A binder for this site has to satisfy several kinds of chemistry at once. The target, chemotaxis protein CheX from Actinomycetes, offers a greasy loop with exposed backbone, a proline flanked by serines, and a helix carrying arginines and a histidine. Greasy side chains suit some of this surface, but the backbone and the charged groups need polar partners. The binder is an 82-residue minibinder that meets the site with two helices, called helix 2 and helix 3 below.

Nothing here is measured: the structures are computed, and each effect comes from comparing a structure prediction model's interface scores.

Target sequence: MSGTDVALPTHLPEPKQVKDLFTDLLDRAVELRPGPPFAVSPSYPASIASFVDDRLIVRAVVALDLPLSAHLGSALALVPASGAEAAIEDGALPDSTAEGLSEVFNVMASLFNTEETAHVKLYQAHCSGAQLPHDARARTQILGRREDYLVDVAGYGSGRLAVVLC
Starting binder, the first reference: SLYGKTLEDIAEEALEKIEELKEFVEEGGDEEEILRKKNEILFNAYVDMDVVYYSQSDGKSKEAAKKFDELMLYLREKLLEV

Here is the predicted structure of the unmutated complex.
Amino acid sequence: MSGTDVALPTHLPEPKQVKDLFTDLLDRAVELRPGPPFAVSPSYPASIASFVDDRLIVRAVVALDLPLSAHLGSALALVPASGAEAAIEDGALPDSTAEGLSEVFNVMASLFNTEETAHVKLYQAHCSGAQLPHDARARTQILGRREDYLVDVAGYGSGRLAVVLC
Amino acid sequence: SLYGKTLEDIAEEALEKIEELKEFVEEGGDEEEILRKKNEILFNAYVDMDVVYYSQSDGKSKEAAKKFDELMLYLREKLLEV
Repeated sequence: MSGTDVALPTHLPEPKQVKDLFTDLLDRAVELRPGPPFAVSPSYPASIASFVDDRLIVRAVVALDLPLSAHLGSALALVPASGAEAAIEDGALPDSTAEGLSEVFNVMASLFNTEETAHVKLYQAHCSGAQLPHDARARTQILGRREDYLVDVAGYGSGRLAVVLC
Repeated sequence: SLYGKTLEDIAEEALEKIEELKEFVEEGGDEEEILRKKNEILFNAYVDMDVVYYSQSDGKSKEAAKKFDELMLYLREKLLEV
């Protein structure tokens, strides 16, 4: 049973798994559809979460634009939709929304964990309004091994999500 | 050295590498190697632009940040056409 040191792979979650995770977590409808590639840049606030395996190797990053950061974080923190819109206009998340978003990222680690894959956990989260590290931003540029979505959170609004394998 | 280069200079250098990649593709290059080369071009351009952007503006120029974004988006679009 035990006796091999071969590292298990990491796989992209299925779109339904992502939709179901958000729907269950927020107790409200969340719709996903394919979107254009989203990569984090200096001109727009964004949130990034990094996920590491047991060897502390980054296996995946998840990136959200500011609108989705606000909508997901507010929905979990029970901040009204008007508060999410204010955060988008301000270009920064209030603390309660950022705390909600950090919990979303923590739960998202489960999207990568199956019996056939390496176990990963949330390593770092950088919510919108925080300085994003150079290496985290660079990882969002990866082509090919990624899924990009337009996400709609019922009662709040829409934004962009990227799930990128490293 | 990146000393004295603009964001546009870095994008131009990346575009030259994209043209070289098109030749590799036409020669029947392996799909996995092509993807690796695309990511190498993007990553090197991003790192170089990030260095130039911060060294020349201390991360505070909205105009430079917008140009950075536009150039990286353009490079990404060109690579997706390959």

On the target, the loop is Ile142 to Gly144, the proline is Pro42 between Ser41 and Ser43, and the helix includes His134, Arg137 and Arg139. Each mutant is compared with the current reference, which changes only when a mutant is predicted to beat it.

### Asparagine 39 to tryptophan

Binder Asn39, on helix 2, lies against target Leu143 and hydrogen-bonds to its backbone. What happens when a large aromatic ring takes its place?

Result: The substitution is predicted to impair binding badly, and the reference stays. The model finds no pose it trusts, so the new contacts are unknown. Tryptophan is much bulkier and lacks asparagine's short amide, which probably costs the backbone hydrogen bond.

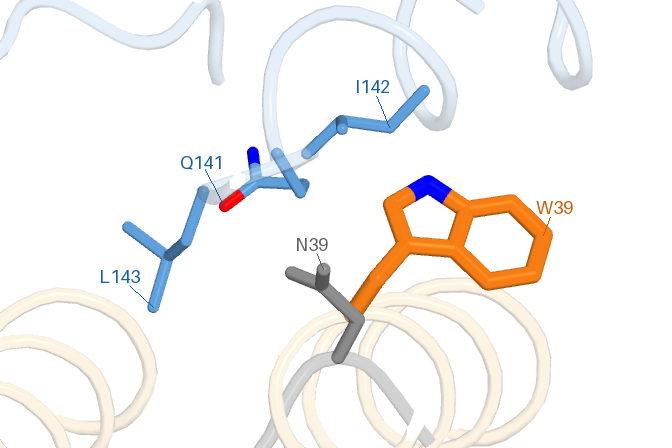
Asparagine 39 (gray) to tryptophan (orange), with target residues Gln141, Ile142 and Leu143 in blue. Only one of the repeated predictions is pictured each time, with dashes for its possible hydrogen bonds; the text counts only contacts that most of the models share.

### Lysine 38 to arginine, with phenylalanine 68 to tyrosine

Lys38 on helix 2 rests against target Leu143, while Phe68 on helix 3 covers target Pro42. One substitution keeps the positive charge; the other adds a hydroxyl to the ring. Does the pair help?

Result: This double mutant is a poorer predicted binder, and neither substitution is kept. Its pose is uncertain, and the two changes arrive together, so the loss can't be assigned to either. The tyrosine hydroxyl may sit poorly in a greasy contact, but that is only a possibility.

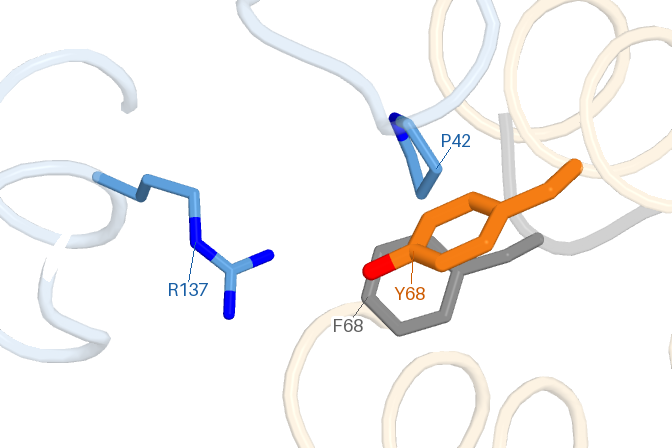
Phenylalanine 68 to tyrosine, near target residues Pro42 and Arg137.

### Arginine 76 to leucine

Arg76, on helix 3, lies along target Leu143. Would a purely greasy side chain do better against a greasy neighbor?

Result: Computed binding goes down, and the arginine stays. The model doesn't settle on a reliable placement for Leu76. Leucine is shorter and can't form polar contacts, so it may not replace what the long arginine does here.

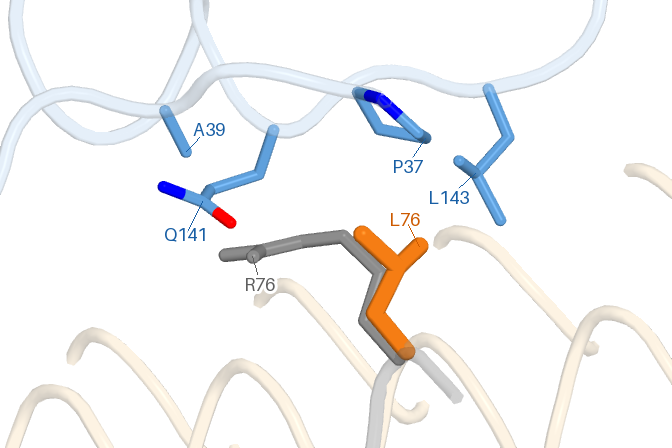
Arginine 76 to leucine, near target residues Pro37, Ala39, Gln141 and Leu143.

### Asparagine 39 to arginine, with aspartate 69 to glutamate

Asn39 makes the backbone hydrogen bond to target Leu143 described above. Asp69, on helix 3, hydrogen-bonds to target Ser41 and Ser43. What if the first becomes long and charged, and the second gains one carbon?

Result: The mutant is expected to be a much weaker binder, so the reference is unchanged. With no dependable pose, the new contacts can't be read. Either substitution could be responsible, since each alters a residue that hydrogen-bonds to the target.

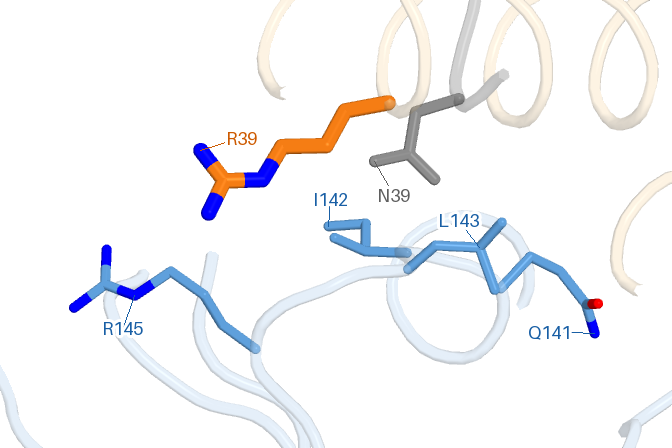
Asparagine 39 to arginine, near target residues Gln141, Ile142, Leu143 and Arg145.

### Leucine 79 to serine

Leu79, on helix 3, makes greasy contact with target Leu143. How much does binding depend on it?

Result: Predicted binding hardly moves, and the reference keeps its leucine. Ser79 only grazes Leu143. The small polar side chain gives up most of the contact at no clear cost, which suggests that this contact contributes little.

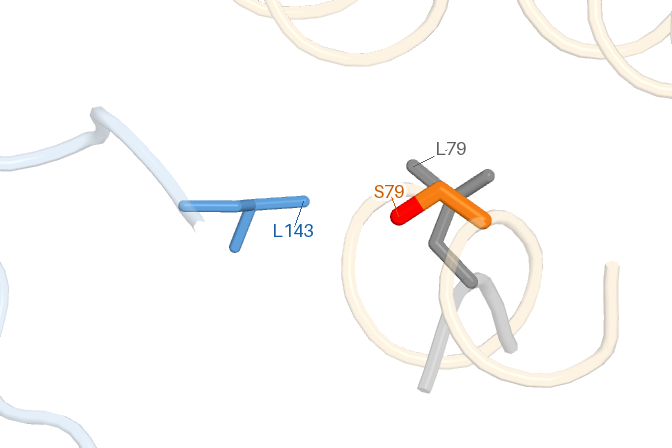
Leucine 79 to serine, near target residue Leu143.

### Alanine 64 to aspartate

Ala64 sits on helix 3 without a steady contact to the target. Does a negative charge here matter to a surface that carries arginines?

Result: Computed binding is about level, and the alanine stays. Asp64 finds no steady target contact either, so its charge is probably too far from the surface to count.

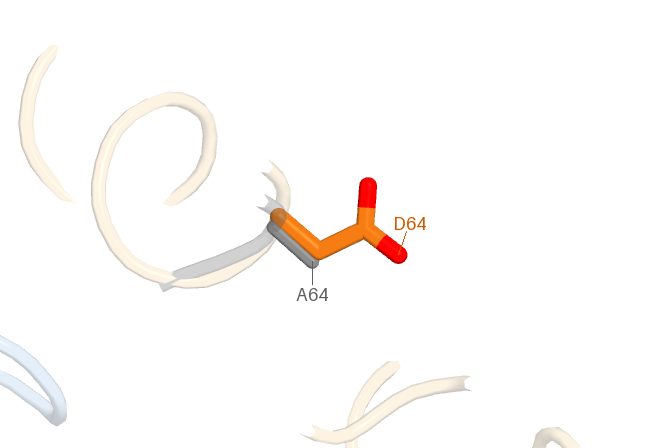
Alanine 64 to aspartate, with no target residue close enough to be drawn.

### Lysine 66 to isoleucine

Lys66, on helix 3, has only a marginal contact with target Ser43. What follows when its charge is exchanged for a branched, greasy side chain?

Result: The mutant is predicted to bind about as well as the reference, which is retained. Residue 66 now hydrogen-bonds to Ser43, but through its own backbone rather than the isoleucine side chain. The lysine's charge therefore seems to matter little here.

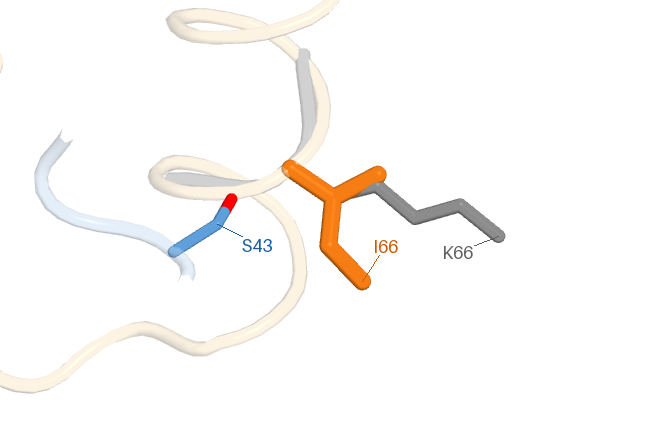
Lysine 66 to isoleucine, near target residue Ser43.

### Asparagine 39 to arginine, alone

This substitution appeared earlier beside a change at Asp69. Here Asp69 is left as it was, and only the residue that hydrogen-bonds to the backbone of target Leu143 is replaced. How does arginine fare by itself?

Result: It is predicted to diminish binding severely, so asparagine remains. This substitution is enough for a large loss without any change at Asp69. The pose is again unreliable, but arginine, like tryptophan, is much larger than asparagine and lacks its short amide.

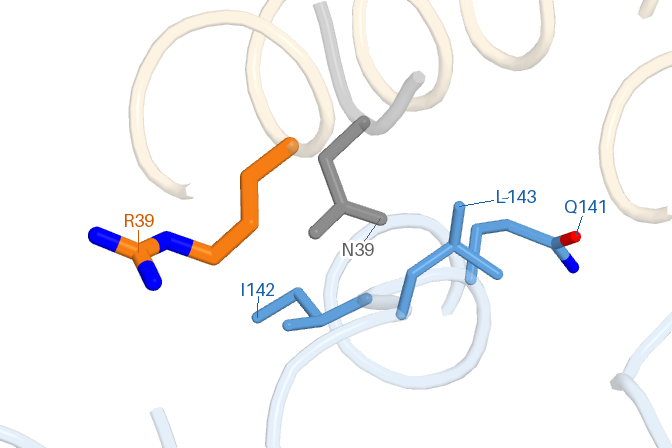
Asparagine 39 to arginine as a single substitution, near target residues Gln141, Ile142 and Leu143.

### Asparagine 39 to leucine, with phenylalanine 43 to alanine

Leucine is close to asparagine in size but can't hydrogen-bond through its side chain. Alongside it, Phe43 on helix 2, which lies against target Ala138, is cut back to alanine. Can the interface absorb both?

Result: Computed binding goes down sharply, and both original residues stay. No trustworthy pose emerges. One substitution removes a hydrogen-bonding side chain and the other an aromatic surface; either loss could hurt, and this mutant can't separate them.

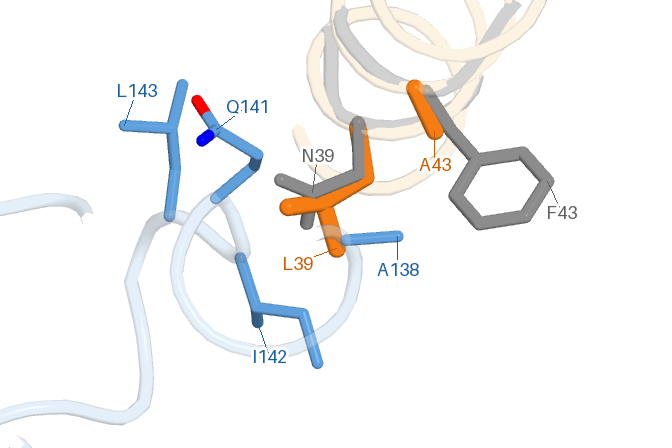
Asparagine 39 to leucine and phenylalanine 43 to alanine, laid onto the earlier design's pose, near target residues Ala138, Gln141, Ile142 and Leu143.

### Arginine 76 to histidine

Arg76 lies along target Leu143, and leucine has already been tried in its place. Histidine brings back a polar side chain, though a shorter one. Is that enough?

Result: No; this is a poorer predicted binder, and the arginine is kept. The model is again unsure where the new side chain goes. Leucine and histidine are both shorter than arginine, so length may be part of what this position needs.

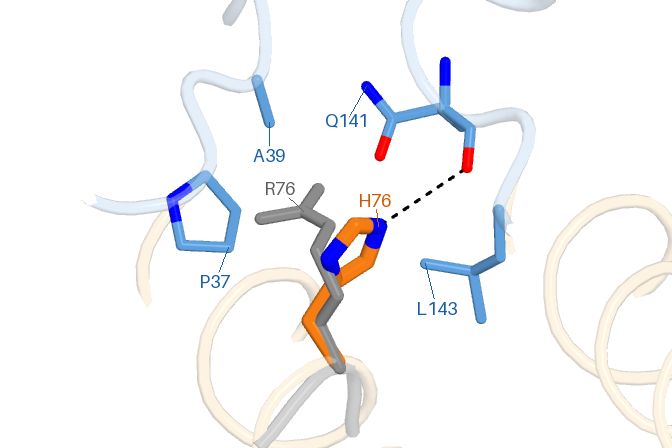
Arginine 76 to histidine, near target residues Pro37, Ala39, Gln141 and Leu143.

### Tyrosine 53 to glutamine

Tyr53, near the end of helix 2, places its ring against target Pro42. Does binding suffer if that ring becomes a flexible amide?

Result: Little changes in the prediction, and the tyrosine stays in the reference. Gln53 has no steady contact with the target. The ring's contact with proline seems dispensable, perhaps because other binder residues also cover Pro42.

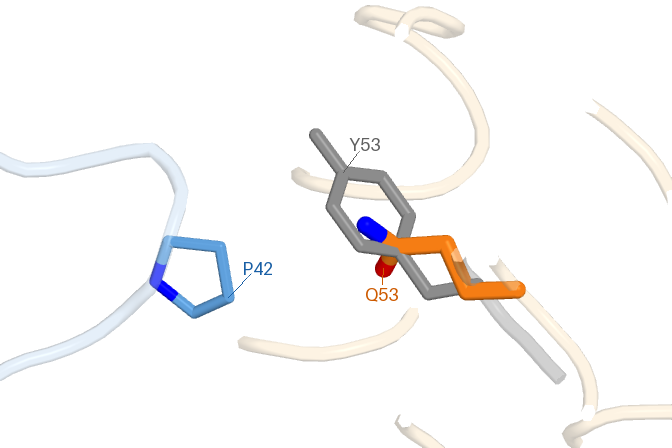
Tyrosine 53 to glutamine, near target residue Pro42.

### Alanine 65 to methionine

Ala65, on helix 3, sits against target Pro42 and Ser43. Can a longer, greasy side chain gain more from the same spot?

Result: The mutant is computed to be on a par with the reference, which doesn't change. Met65 meets the same two residues as the alanine did. The extra bulk is tolerated, but it brings no new partner.

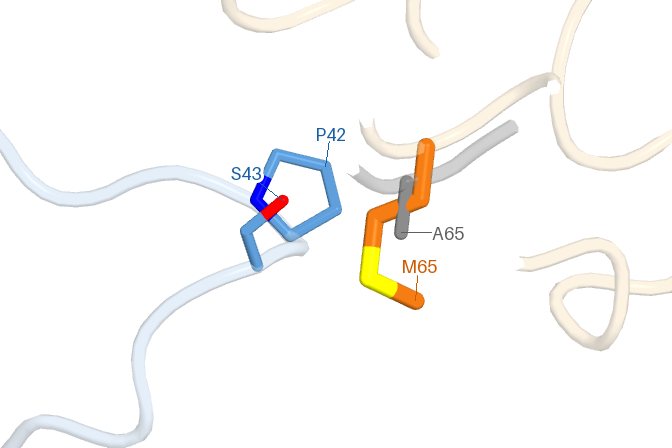
Alanine 65 to methionine, near target residues Pro42 and Ser43.

### Valine 51 to isoleucine, with valine 52 to isoleucine

These neighbors on helix 2 have no steady contact with the target. Each substitution adds a single carbon. Can so small a change register?

Result: Yes, the pair is predicted to improve binding, and the mutant becomes the new reference. Ile51 now rests against target His134, while Ile52 still has no steady target contact and Lys38 loses most of its contact with Leu143. The larger greasy surface at 51 may help, but the two substitutions were not tested apart.

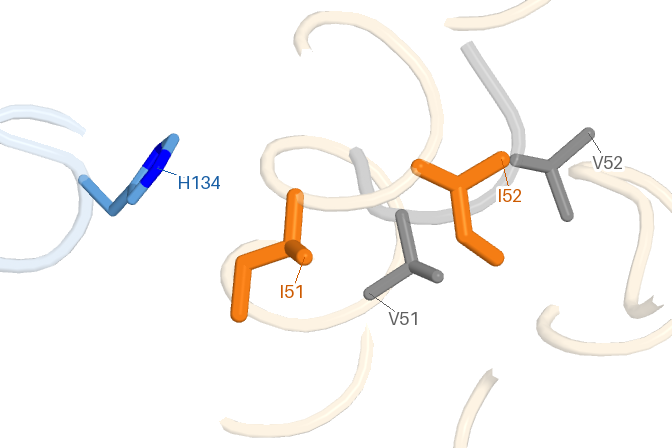
Valine 51 and valine 52 to isoleucine, near target residue His134.

### Lysine 38 to arginine, alone

In the new reference, which carries Ile51 and Ile52, Lys38 has only a slight contact with target Leu143. Arginine keeps the charge and adds bulk. Does it do better without the earlier change at Phe68?

Result: Computed binding goes down, and lysine stays. Arg38 does settle against Leu143, and Leu80 joins it, but Leu35 and Asn39 lose their contacts with that residue. The bulkier side chain may be displacing its neighbors.

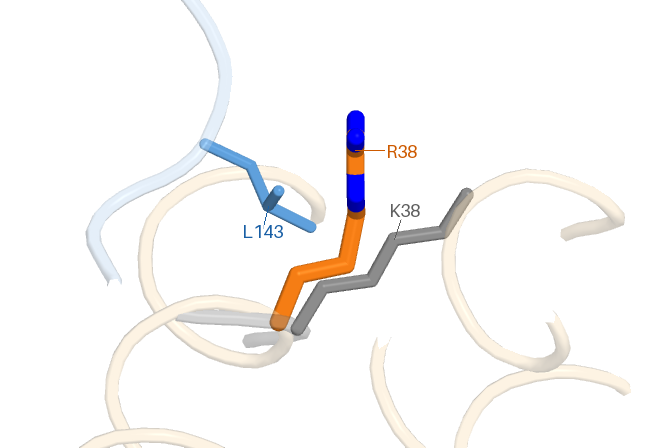
Lysine 38 to arginine, near target residue Leu143.

### Aspartate 30 to glutamate

Asp30 lies in the loop before helix 2, with no steady target contact. Does lengthening this acid by one carbon have any effect at the interface?

Result: The prediction is essentially flat, and the aspartate stays. Glu30 has no steady target contact either. Lys38 regains its contact with Leu143, with no clear benefit. A like-for-like charge away from the surface would be expected to matter little.

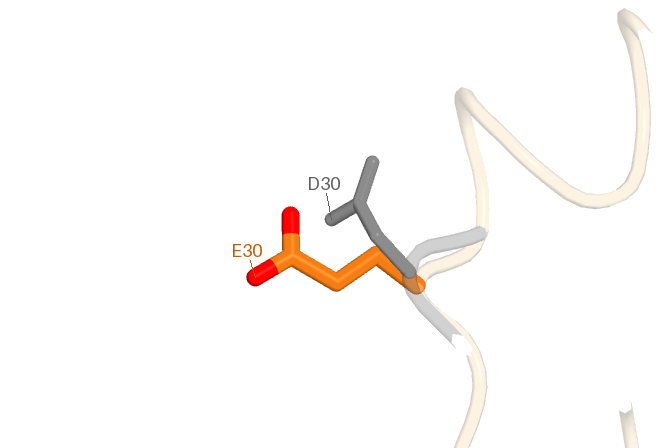
Aspartate 30 to glutamate, with no target residue close enough to be drawn.

### Phenylalanine 68 to leucine

Phe68 covers target Pro42 from helix 3. Leucine is also greasy, but smaller and without a ring. Is the aromatic ring needed?

Result: It is not; the substitution is predicted to boost binding strongly, and this mutant becomes the reference. Leu68 still covers Pro42. Elsewhere, Val47 now meets His134, Tyr54 hydrogen-bonds to Arg137 and Met72 reaches Gln141, while Tyr46 loses a hydrogen bond to the backbone of Val40. The smaller side chain may let the helices sit better against the target.

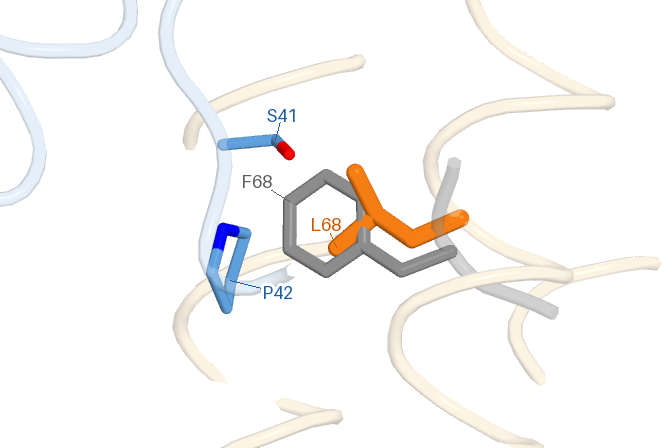
Phenylalanine 68 to leucine, near target residues Ser41 and Pro42.

### What this target wants from a binder

The last reference is the best design overall. It differs from the start by isoleucines at 51 and 52 and leucine at 68, and is a far better predicted binder.

Final design: SLYGKTLEDIAEEALEKIEELKEFVEEGGDEEEILRKKNEILFNAYVDMDIIYYSQSDGKSKEAAKKLDELMLYLREKLLEV

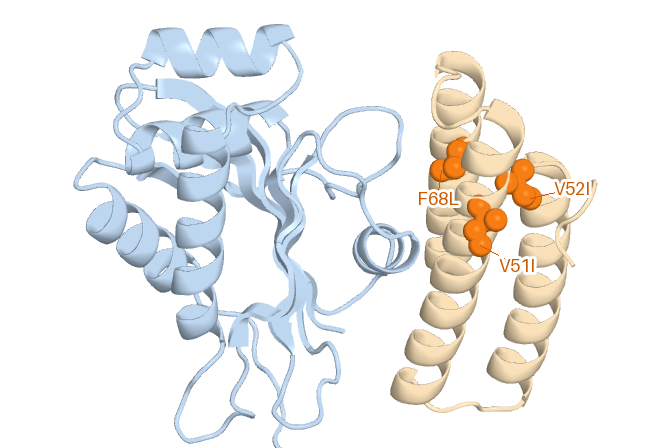
The whole final complex, with the target in pale blue, the binder in pale orange and the side chains that differ from the start as orange spheres.

The predictions favor a short amide at position 39, where asparagine hydrogen-bonds to the backbone of target Leu143. Tryptophan and arginine each cost a great deal there; leucine was tried only alongside the loss of Phe43. Position 76 favors a long arginine, which in the final model hydrogen-bonds to the backbone of Gln141, over leucine or histidine. Position 38 favors lysine over the bulkier arginine.

Against Pro42, position 68 wants a compact, greasy side chain: leucine is predicted to beat phenylalanine, while tyrosine was tried only with a harmful partner. Isoleucines at 51 and 52 help as a pair, with 51 the one that meets His134.

Asp50 pairs with His134 and Arg137, and Asp69 with Ser41 and Ser43. Both look worth keeping, though Asp50 was never varied and Asp69 never alone. Positions 30, 53, 64, 65, 66 and 79 tolerate the changes tried, so they offer freedom rather than gains. Above all, the predictions advise against trading the polar side chains at 39 and 76 for greasy bulk just because Leu143 is nearby.